# Ranking minibinder variants against an intradiol ring-cleavage dioxygenase domain protein

The target is a bacterial intradiol ring-cleavage dioxygenases domain-containing protein.

Target sequence: MTASALRLGIALLLLGSAPLLTTAQPACAPTAPDMEGPFYKPGAPTRESTGKGFVVSGTVKSAGSCAPIGAARVEWWQANPRGTYDDEHRGTLVTRSDGTYRFETDPPPPYFGRPPHIHFKVFAPGHRALTTQLYPKPGQTEMTFDLVIVKQ

Starting binder sequence: QSAYEQVVDLLVEYFKGLTPELVRANVEEFKEQHGLDEESAQREFFRHPAELLRNGEQQRRVLALVERI

Predicted structure:
């Protein structure tokens, strides 16, 4: 066997991946809902930044079909570095035509014994509103967070 | 010591990384966001951290004091 054949063979031998295609699981499972908490405010400004040091990006998708959703509204809010909720750490984005979004923010601190988190609401025509949370991991400067929402 | 101050002290004891100043700042932010008077804000806000307590005795102790605000 040549080194090239072994690399191709490894690609085939990583075929524990193939069983994923045999399950009856939905293609895009819905993002699990999570609690809103006490500090949600509607009407956050449209912007791409609420601070520096942590980048969130992802795609809003319809559950089951995996179809990306353009012009979906994504709202986020979080505790500021001092551990309170201010207006400077709230934002709104509208997804691009390919369903993508991106913003940068301050890394959220822990809050009342909870791990660091960022709250989200997601809205799109014909879909149920989603309220959920992202949990940044220690030392990360970025995360991908796809938002999979359910048709009404 | 008022019931409010006792709740603040219990939360600082039960949650690592809290200070009395941080707890009071969160109560004030909640009050402003919801347009509440002082006592209503204190009572209503403290239900949220109380619900985060996994220890049932701690939770009951906090909620009993909240009823006295």
């Amino acid at each position: 066997m040549t080194a090239s054949a072994l690399r191709l063979g490894i690609a085939l031998l990583l075929l524990g991946s193939a069983p994923l295609l045999t399950t009856a699981q939905p293609a895009c499972a819905p993002t699990a809902p999570d609690m809103e908490g006490p500090f949600y405010k509607p009407g956050a400004p449209t912007r791409e930044s609420t601070g520096k040091g942590f980048v969130v990006s992802g795609t809003v998708k319809s559950a089951g079909s995996c179809a990306p959703i353009g012009a979906a509204r994504v709202e986020w809010w979080q505790a500021n570095p001092r551990g309170t909720y201010d207006d400077e750490h709230r934002g709104t984005l509208v997804t691009r035509s390919d369903g993508t979004y991106r913003f940068e923010t301050d890394p959220p601190p822990p809050y009342f014994g909870r791990p660091p988190h960022i709250h989200f609401k997601v809205f799109a025509p014909g879909h149920r509103a989603l309220t959920t949370q992202l949990y940044p991991k220690p030392g990360q400067t970025e995360m991908t967070f796809d938002l999979v929402i359910v048709k009404q | 010591q008022s019931a409010y101050e006792q709740v603040v002290d219990l939360l600082v004891e039960y949650f690592k990384g809290l200070t009395p100043e941080l707890v009071r700042a969160n109560v004030e932010e909640f009050k402003e966001q919801h347009g509440l008077d002082e006592e209503s804000a204190q009572r209503e806000f403290f239900r949220h951290p109380a619900e985060l307590l996994r220890n049932g005795e701690q939770q009951r102790r906090v909620l009993a004091l909240v009823e006295r605000i």

All structures here are modeled, and the effects on binding are estimates that no experiment has tested.

## Trial 1: L18->F/L22->K

Following L18->F/L22->K, the complex shows greatly impaired predicted binding. In the starting design, binder loop residue L18 rests on target F112, and L22 in helix 2 meets target G83. The variant cannot be placed reliably. Added bulk or charge could be responsible, and the start remains the current lead.

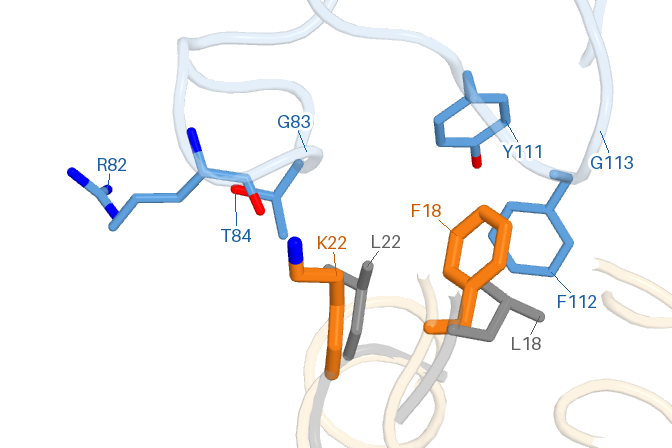
L18->F/L22->K overlaid on the earlier pose near target G83 and F112, with old side chains gray, new ones orange and target residues blue. Throughout, dashed lines are the polar contacts of just the one model drawn; the text follows the consensus of the predictions, so the two can differ.

## Trial 2: Q33->Y

Predicted binding by the Q33->Y variant trails that of the current lead. Binder Q33, in helix 2, lies against target K41. With tyrosine there is no dependable model of the complex, perhaps because the ring is too large for this spot.

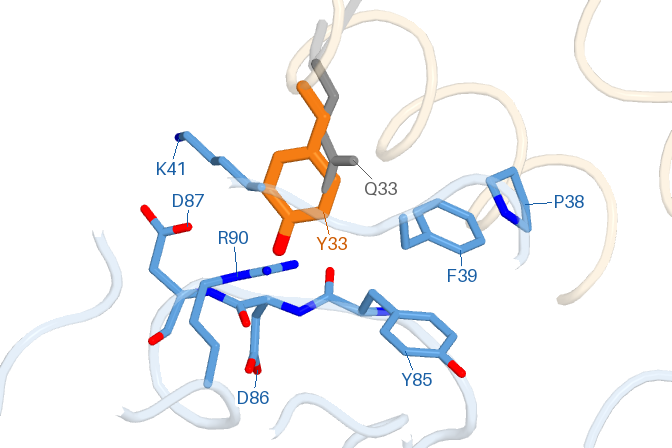
Q33->Y with target F39, K41 and Y85.

## Trial 3: F15->L/H34->L/L52->W

When it comes to F15->L/H34->L/L52->W, modeled binding gets much worse. In the current lead, F15 covers target F112 and G113, H34 grazes target P38, and L52 meets target R114. The variant's placement is uncertain, and no single substitution can be blamed.

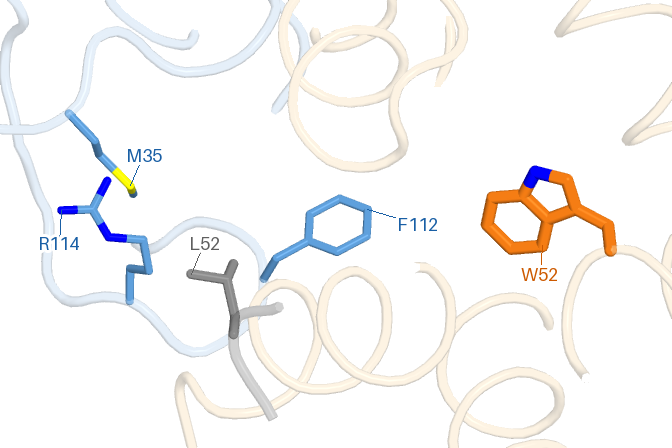
L52->W overlaid on the earlier pose near target M35, F112 and R114.

## Trial 4: F45->V

With F45->V, predicted binding suffers severely. Binder F45, in helix 3, touches both F39 and F112 of the target. Valine is probably too short to span these two rings, although no reliable structure emerges to confirm it.

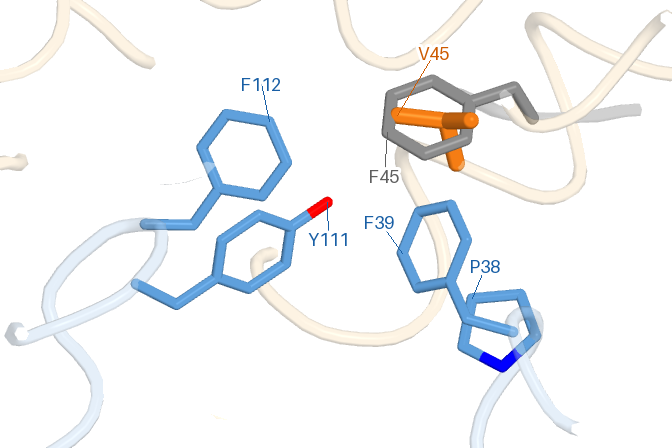
F45->V with target P38, F39, Y111 and F112.

## Trial 5: F45->A

Following F45->A, computed binding is greatly impaired. Alanine leaves only a methyl group where the binder's ring joined target F39 and F112, and the docking is again uncertain. Both results suggest that this aromatic patch needs a large partner.

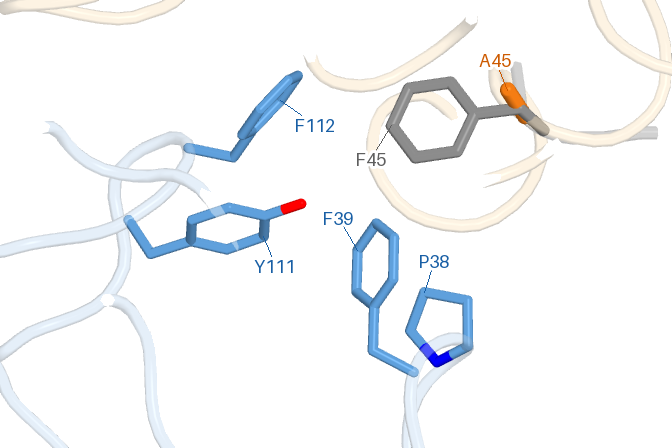
F45->A overlaid on the earlier pose near target F39 and F112.

## Trial 6: Q33->V

Predicted binding by the Q33->V variant far surpasses that of the current lead. Where glutamine lay against target K41, valine sits on target F39. A compact nonpolar group plausibly suits that ring better than polar glutamine or bulky tyrosine does.

Elsewhere, binder N26 gains contact with target T84, and binder E29 forms a salt bridge with target R90 while nearing the like-charged target D87. This variant becomes the current lead.

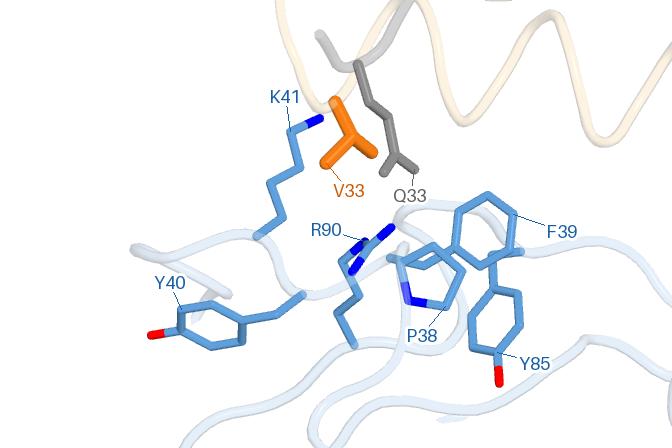
Q33->V with target F39, K41 and R90.

## Trial 7: L22->I/E39->R

When it comes to L22->I/E39->R, modeled binding gets better. Binder L22 rested on target G83, whereas I22 only brushes target R82, G83 and T84. Binder position 39, in helix 3, makes no lasting contact before or after. Binder A25 gains target T84, while binder N26 loses target F112. These shifts do not clearly explain the gain. Both substitutions are carried forward.

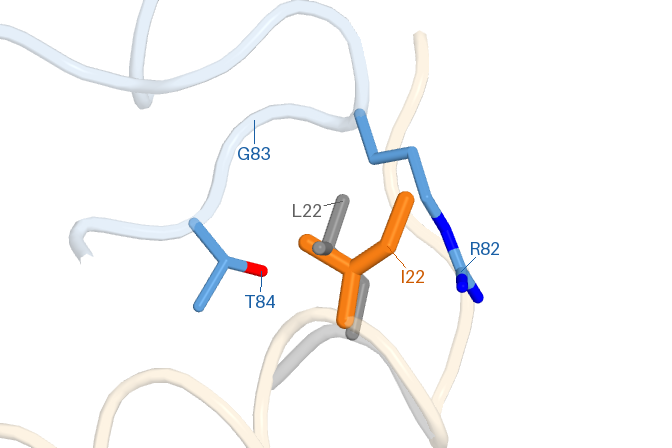
L22->I with target R82, G83 and T84.

## Trial 8: P49->V

As for P49->V, predicted binding is essentially unaffected. Proline and valine, both small and nonpolar, each reach target F112 from helix 3. Binder V33 adds a contact with target K41 without evident benefit, and the substitution is not kept.

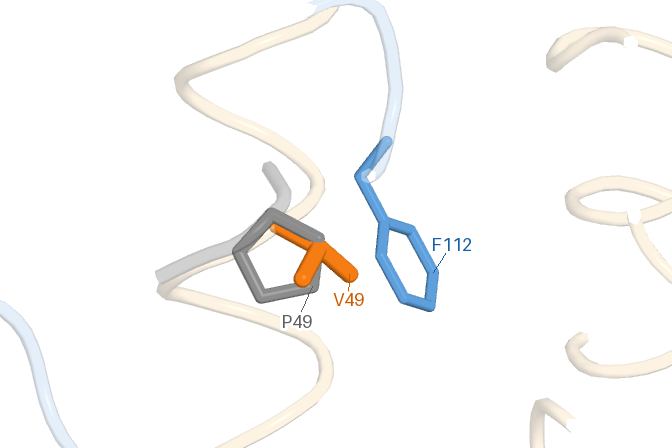
P49->V with target F112.

## Trial 9: F15->I/I22->W/F45->L

Following F15->I/I22->W/F45->L, the complex shows sharply impaired predicted binding. The binder gives up rings that met target F112 and G113 (position 15) and target F39 and F112 (position 45), and adds bulk near target G83. The new contacts cannot be determined. Losing F45 is a likely cause, given the earlier single substitutions.

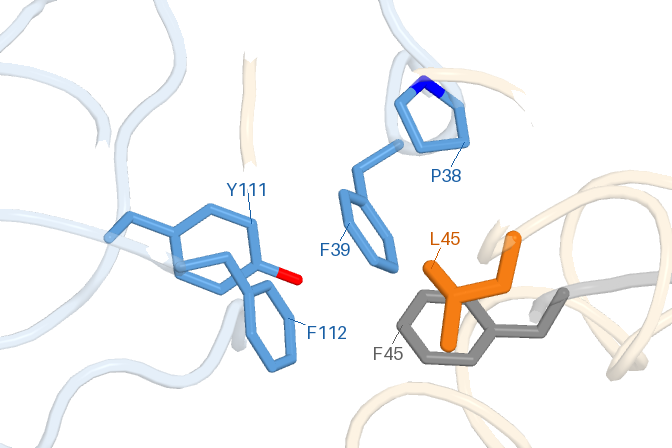
F45->L with target P38, F39, Y111 and F112.

## Trial 10: F15->Y/L18->A/E21->T

Computed binding by the F15->Y/L18->A/E21->T variant falls far behind that of the current lead. Binder Y15 still covers target F112 and G113, but A18 no longer reaches target F112, and T21 loses the salt bridge that E21 made with target R82. Binder F30 also leaves target F39. Lost nonpolar contact and lost charge pairing may both contribute.

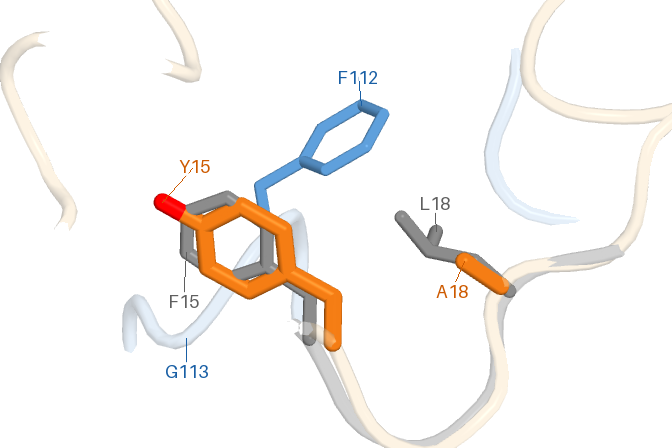
F15->Y/L18->A with target F112 and G113.

## Trial 11: V33->L/F45->E

When it comes to V33->L/F45->E, predicted binding gets much worse. In the current lead, V33 only skims target residues around F39, while F45 bridges target F39 and F112. No trustworthy arrangement emerges for the variant. Burying a charge against those rings is probably costly, which leaves the effect of L33 unknown.

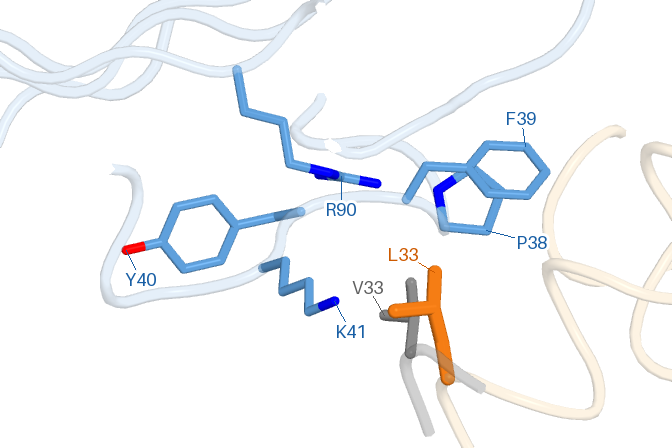
V33->L with target P38, F39, Y40, K41 and R90.

## Trial 12: F15->D/E29->L/F30->N

With F15->D/E29->L/F30->N, modeled binding suffers heavily. Polar groups replace binder F15, which met target F112 and G113, and binder F30, which met target P38 and F39. Leucine also cannot reproduce the salt bridge from E29 to target R90. Any of these could matter, and the variant's position on the target is unresolved.

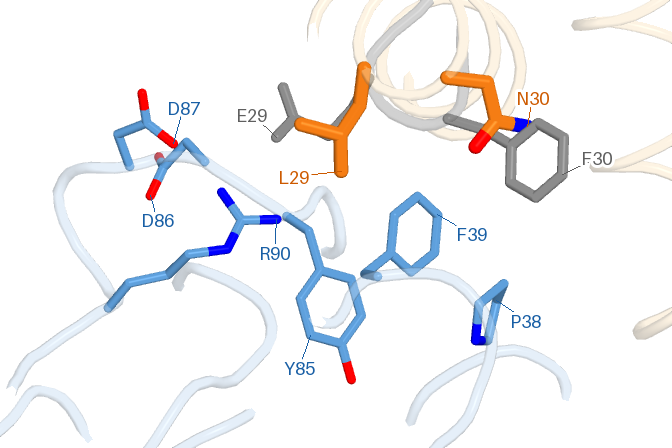
E29->L/F30->N overlaid on the earlier pose near target P38, F39, Y85 and R90.

## Trial 13: L18->V

Following L18->V, predicted binding is about unchanged. Unlike alanine, valine still reaches target F112, which binder V23 now touches too. Binder N26 trades its hydrogen bond and packing with target Y111 for a hydrogen bond to the backbone of target Y85. The changes seem to balance, and the current lead stays.

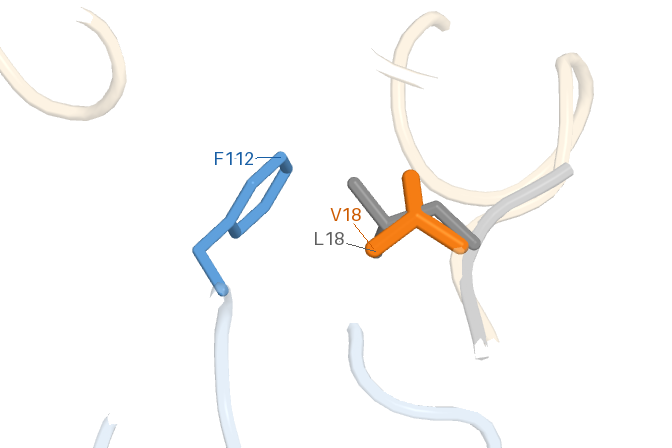
L18->V with target F112.

## Trial 14: N26->Y

Predicted binding by the N26->Y variant trails the current lead's by a wide margin. From helix 2, N26 hydrogen-bonds to target Y111 and the backbone of target G83. Tyrosine keeps the backbone bond and adds packing on target G83 and F112, but loses the bond to Y111.

Binder F15, A25 and F30 also lose target G113, T84 and F39, respectively. The larger ring may gain its own contacts by displacing its neighbors.

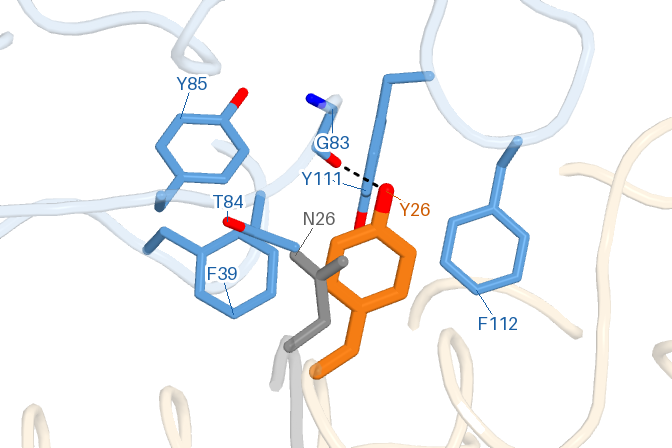
N26->Y with target F39, G83, T84, Y111 and F112.

## Trial 15: L18->V/H48->W/P49->V

Now, when it comes to L18->V/H48->W/P49->V, computed binding gets better. In helix 3, H48 touched target P38, and the broader W48 reaches target Y111 as well. Both valines preserve contact with target F112. Binder I22 and V33 gain target F112 and K41, respectively, while binder N26 loses target F39.

Each valine was neutral alone, so tryptophan probably supplies the gain, possibly with their help. All three substitutions enter the current lead.

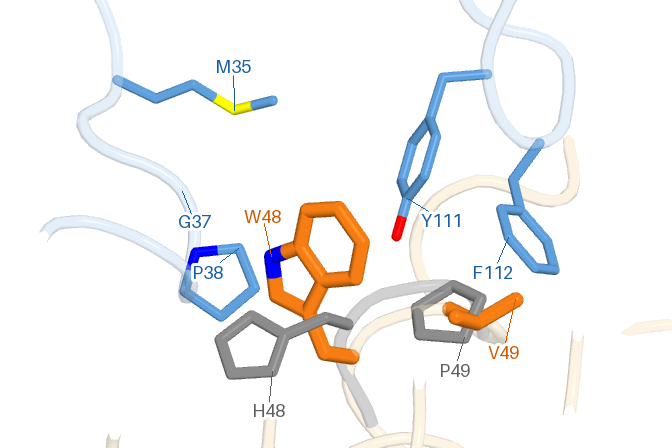
H48->W/P49->V with target P38, Y111 and F112.

## Trial 16: F15->Y/E32->Q

On the matter of F15->Y/E32->Q, predicted binding is largely unaffected. Binder Y15 retains target F112 and G113. In helix 2, Q32 gives up the salt bridge from E32 to target K41 but also removes a like charge near target D87, so the effects may cancel. Neither substitution is kept.

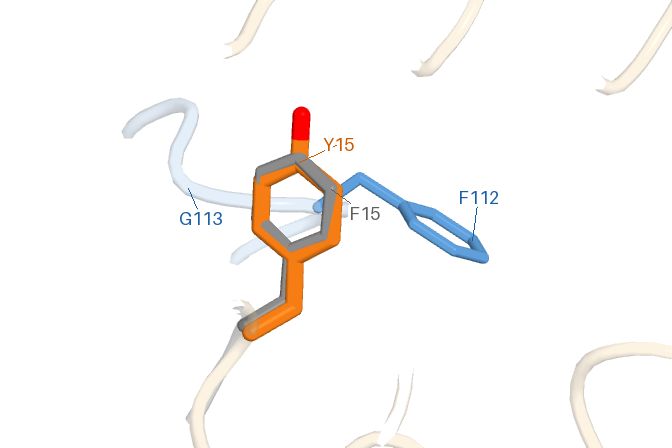
F15->Y with target F112 and G113.

## Trial 17: F15->L

Following F15->L, the complex shows roughly unchanged modeled binding. Leucine loses target G113 but holds target F112, which binder N26 now also touches. A ring therefore seems dispensable at position 15 in this background. The current lead retains F15.

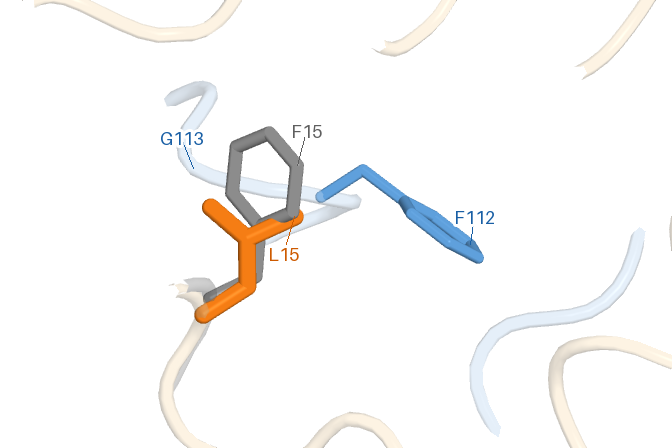
F15->L with target F112 and G113.

## Trial 18: V18->W/E29->M/L52->Y

Predicted binding by the V18->W/E29->M/L52->Y variant falls short of the current lead's. Binder W18 keeps target F112 and adds target G83 and Y111, but binder I22 loses F112. Binder M29 stays on target F39 and Y85 and adds target D86, yet forfeits the salt bridge to target R90. Binder Y52 still meets target R114. The missing charge pair or crowding at position 18 may outweigh the added packing.

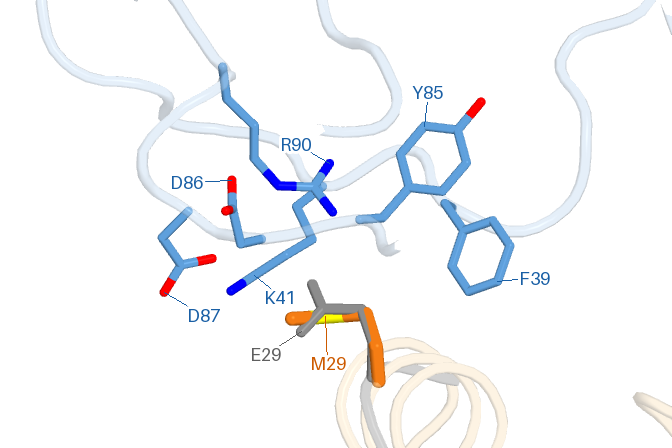
E29->M with target F39, Y85, D86 and R90.

## Trial 19: N26->D/E32->G

When it comes to N26->D/E32->G, modeled binding gets worse. Binder D26 keeps the hydrogen bond to target Y111, but its backbone partner switches from target G83 to Y85. Binder G32 and V33 both lose target K41, and binder I22 shifts from target F112 to T84. A partly buried charge, the lost salt bridge or glycine's tendency to loosen helices could each contribute.

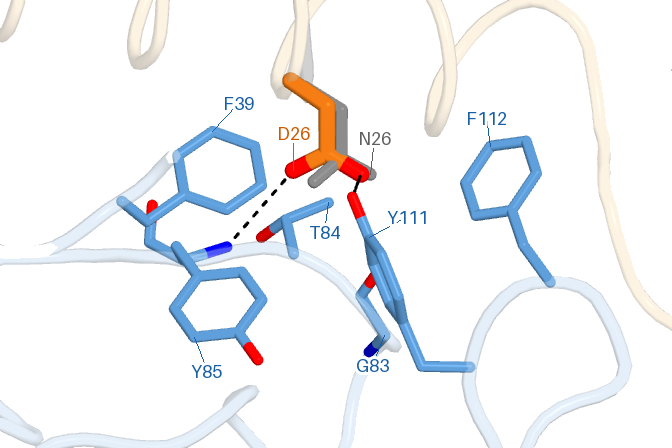
N26->D with target G83, T84, Y85 and Y111.

## The design with L18->V/L22->I/Q33->V/E39->R/H48->W/P49->V

The variant from trial 15 ranks best overall, with predicted binding far better than the start's and a confidently modeled interface.

Final sequence: QSAYEQVVDLLVEYFKGVTPEIVRANVEEFKEVHGLDERSAQREFFRWVAELLRNGEQQRRVLALVERI

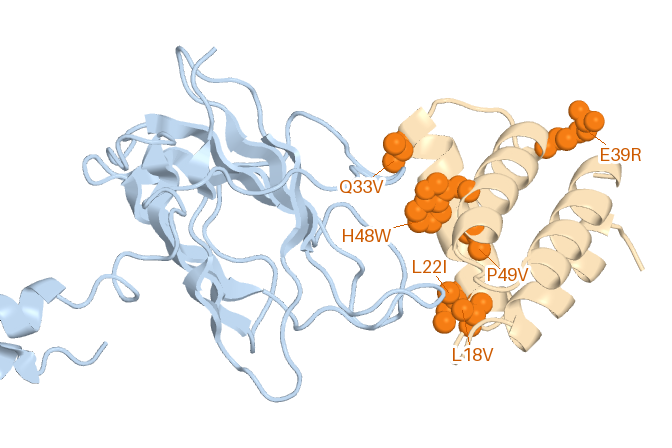
The whole final complex, with the target pale blue, the binder pale orange and side chains that differ from the start as orange spheres.

## What this target wants from a binder

The predictions favor nonpolar cover over the target's loop residues P38, F39, Y111 and F112. On the binder, that means phenylalanine at 45 bridging target F39 and F112, supported by F30, a compact valine at 33 and probably tryptophan at 48. Nonpolar side chains at binder positions 15, 18, 22, 23 and 49 surround target F112, with some latitude at 15, 18 and 49.

They also favor a small amide at binder position 26, bonded to target G83 and Y111, and probably glutamate at 29, paired with target R90.

The models argue against shrinking binder F45 or placing tyrosine at 26 or 33. Less certainly, because these came in combinations, they disfavor alanine or a large ring at 18 and acidic residues at 15, 26 or 45.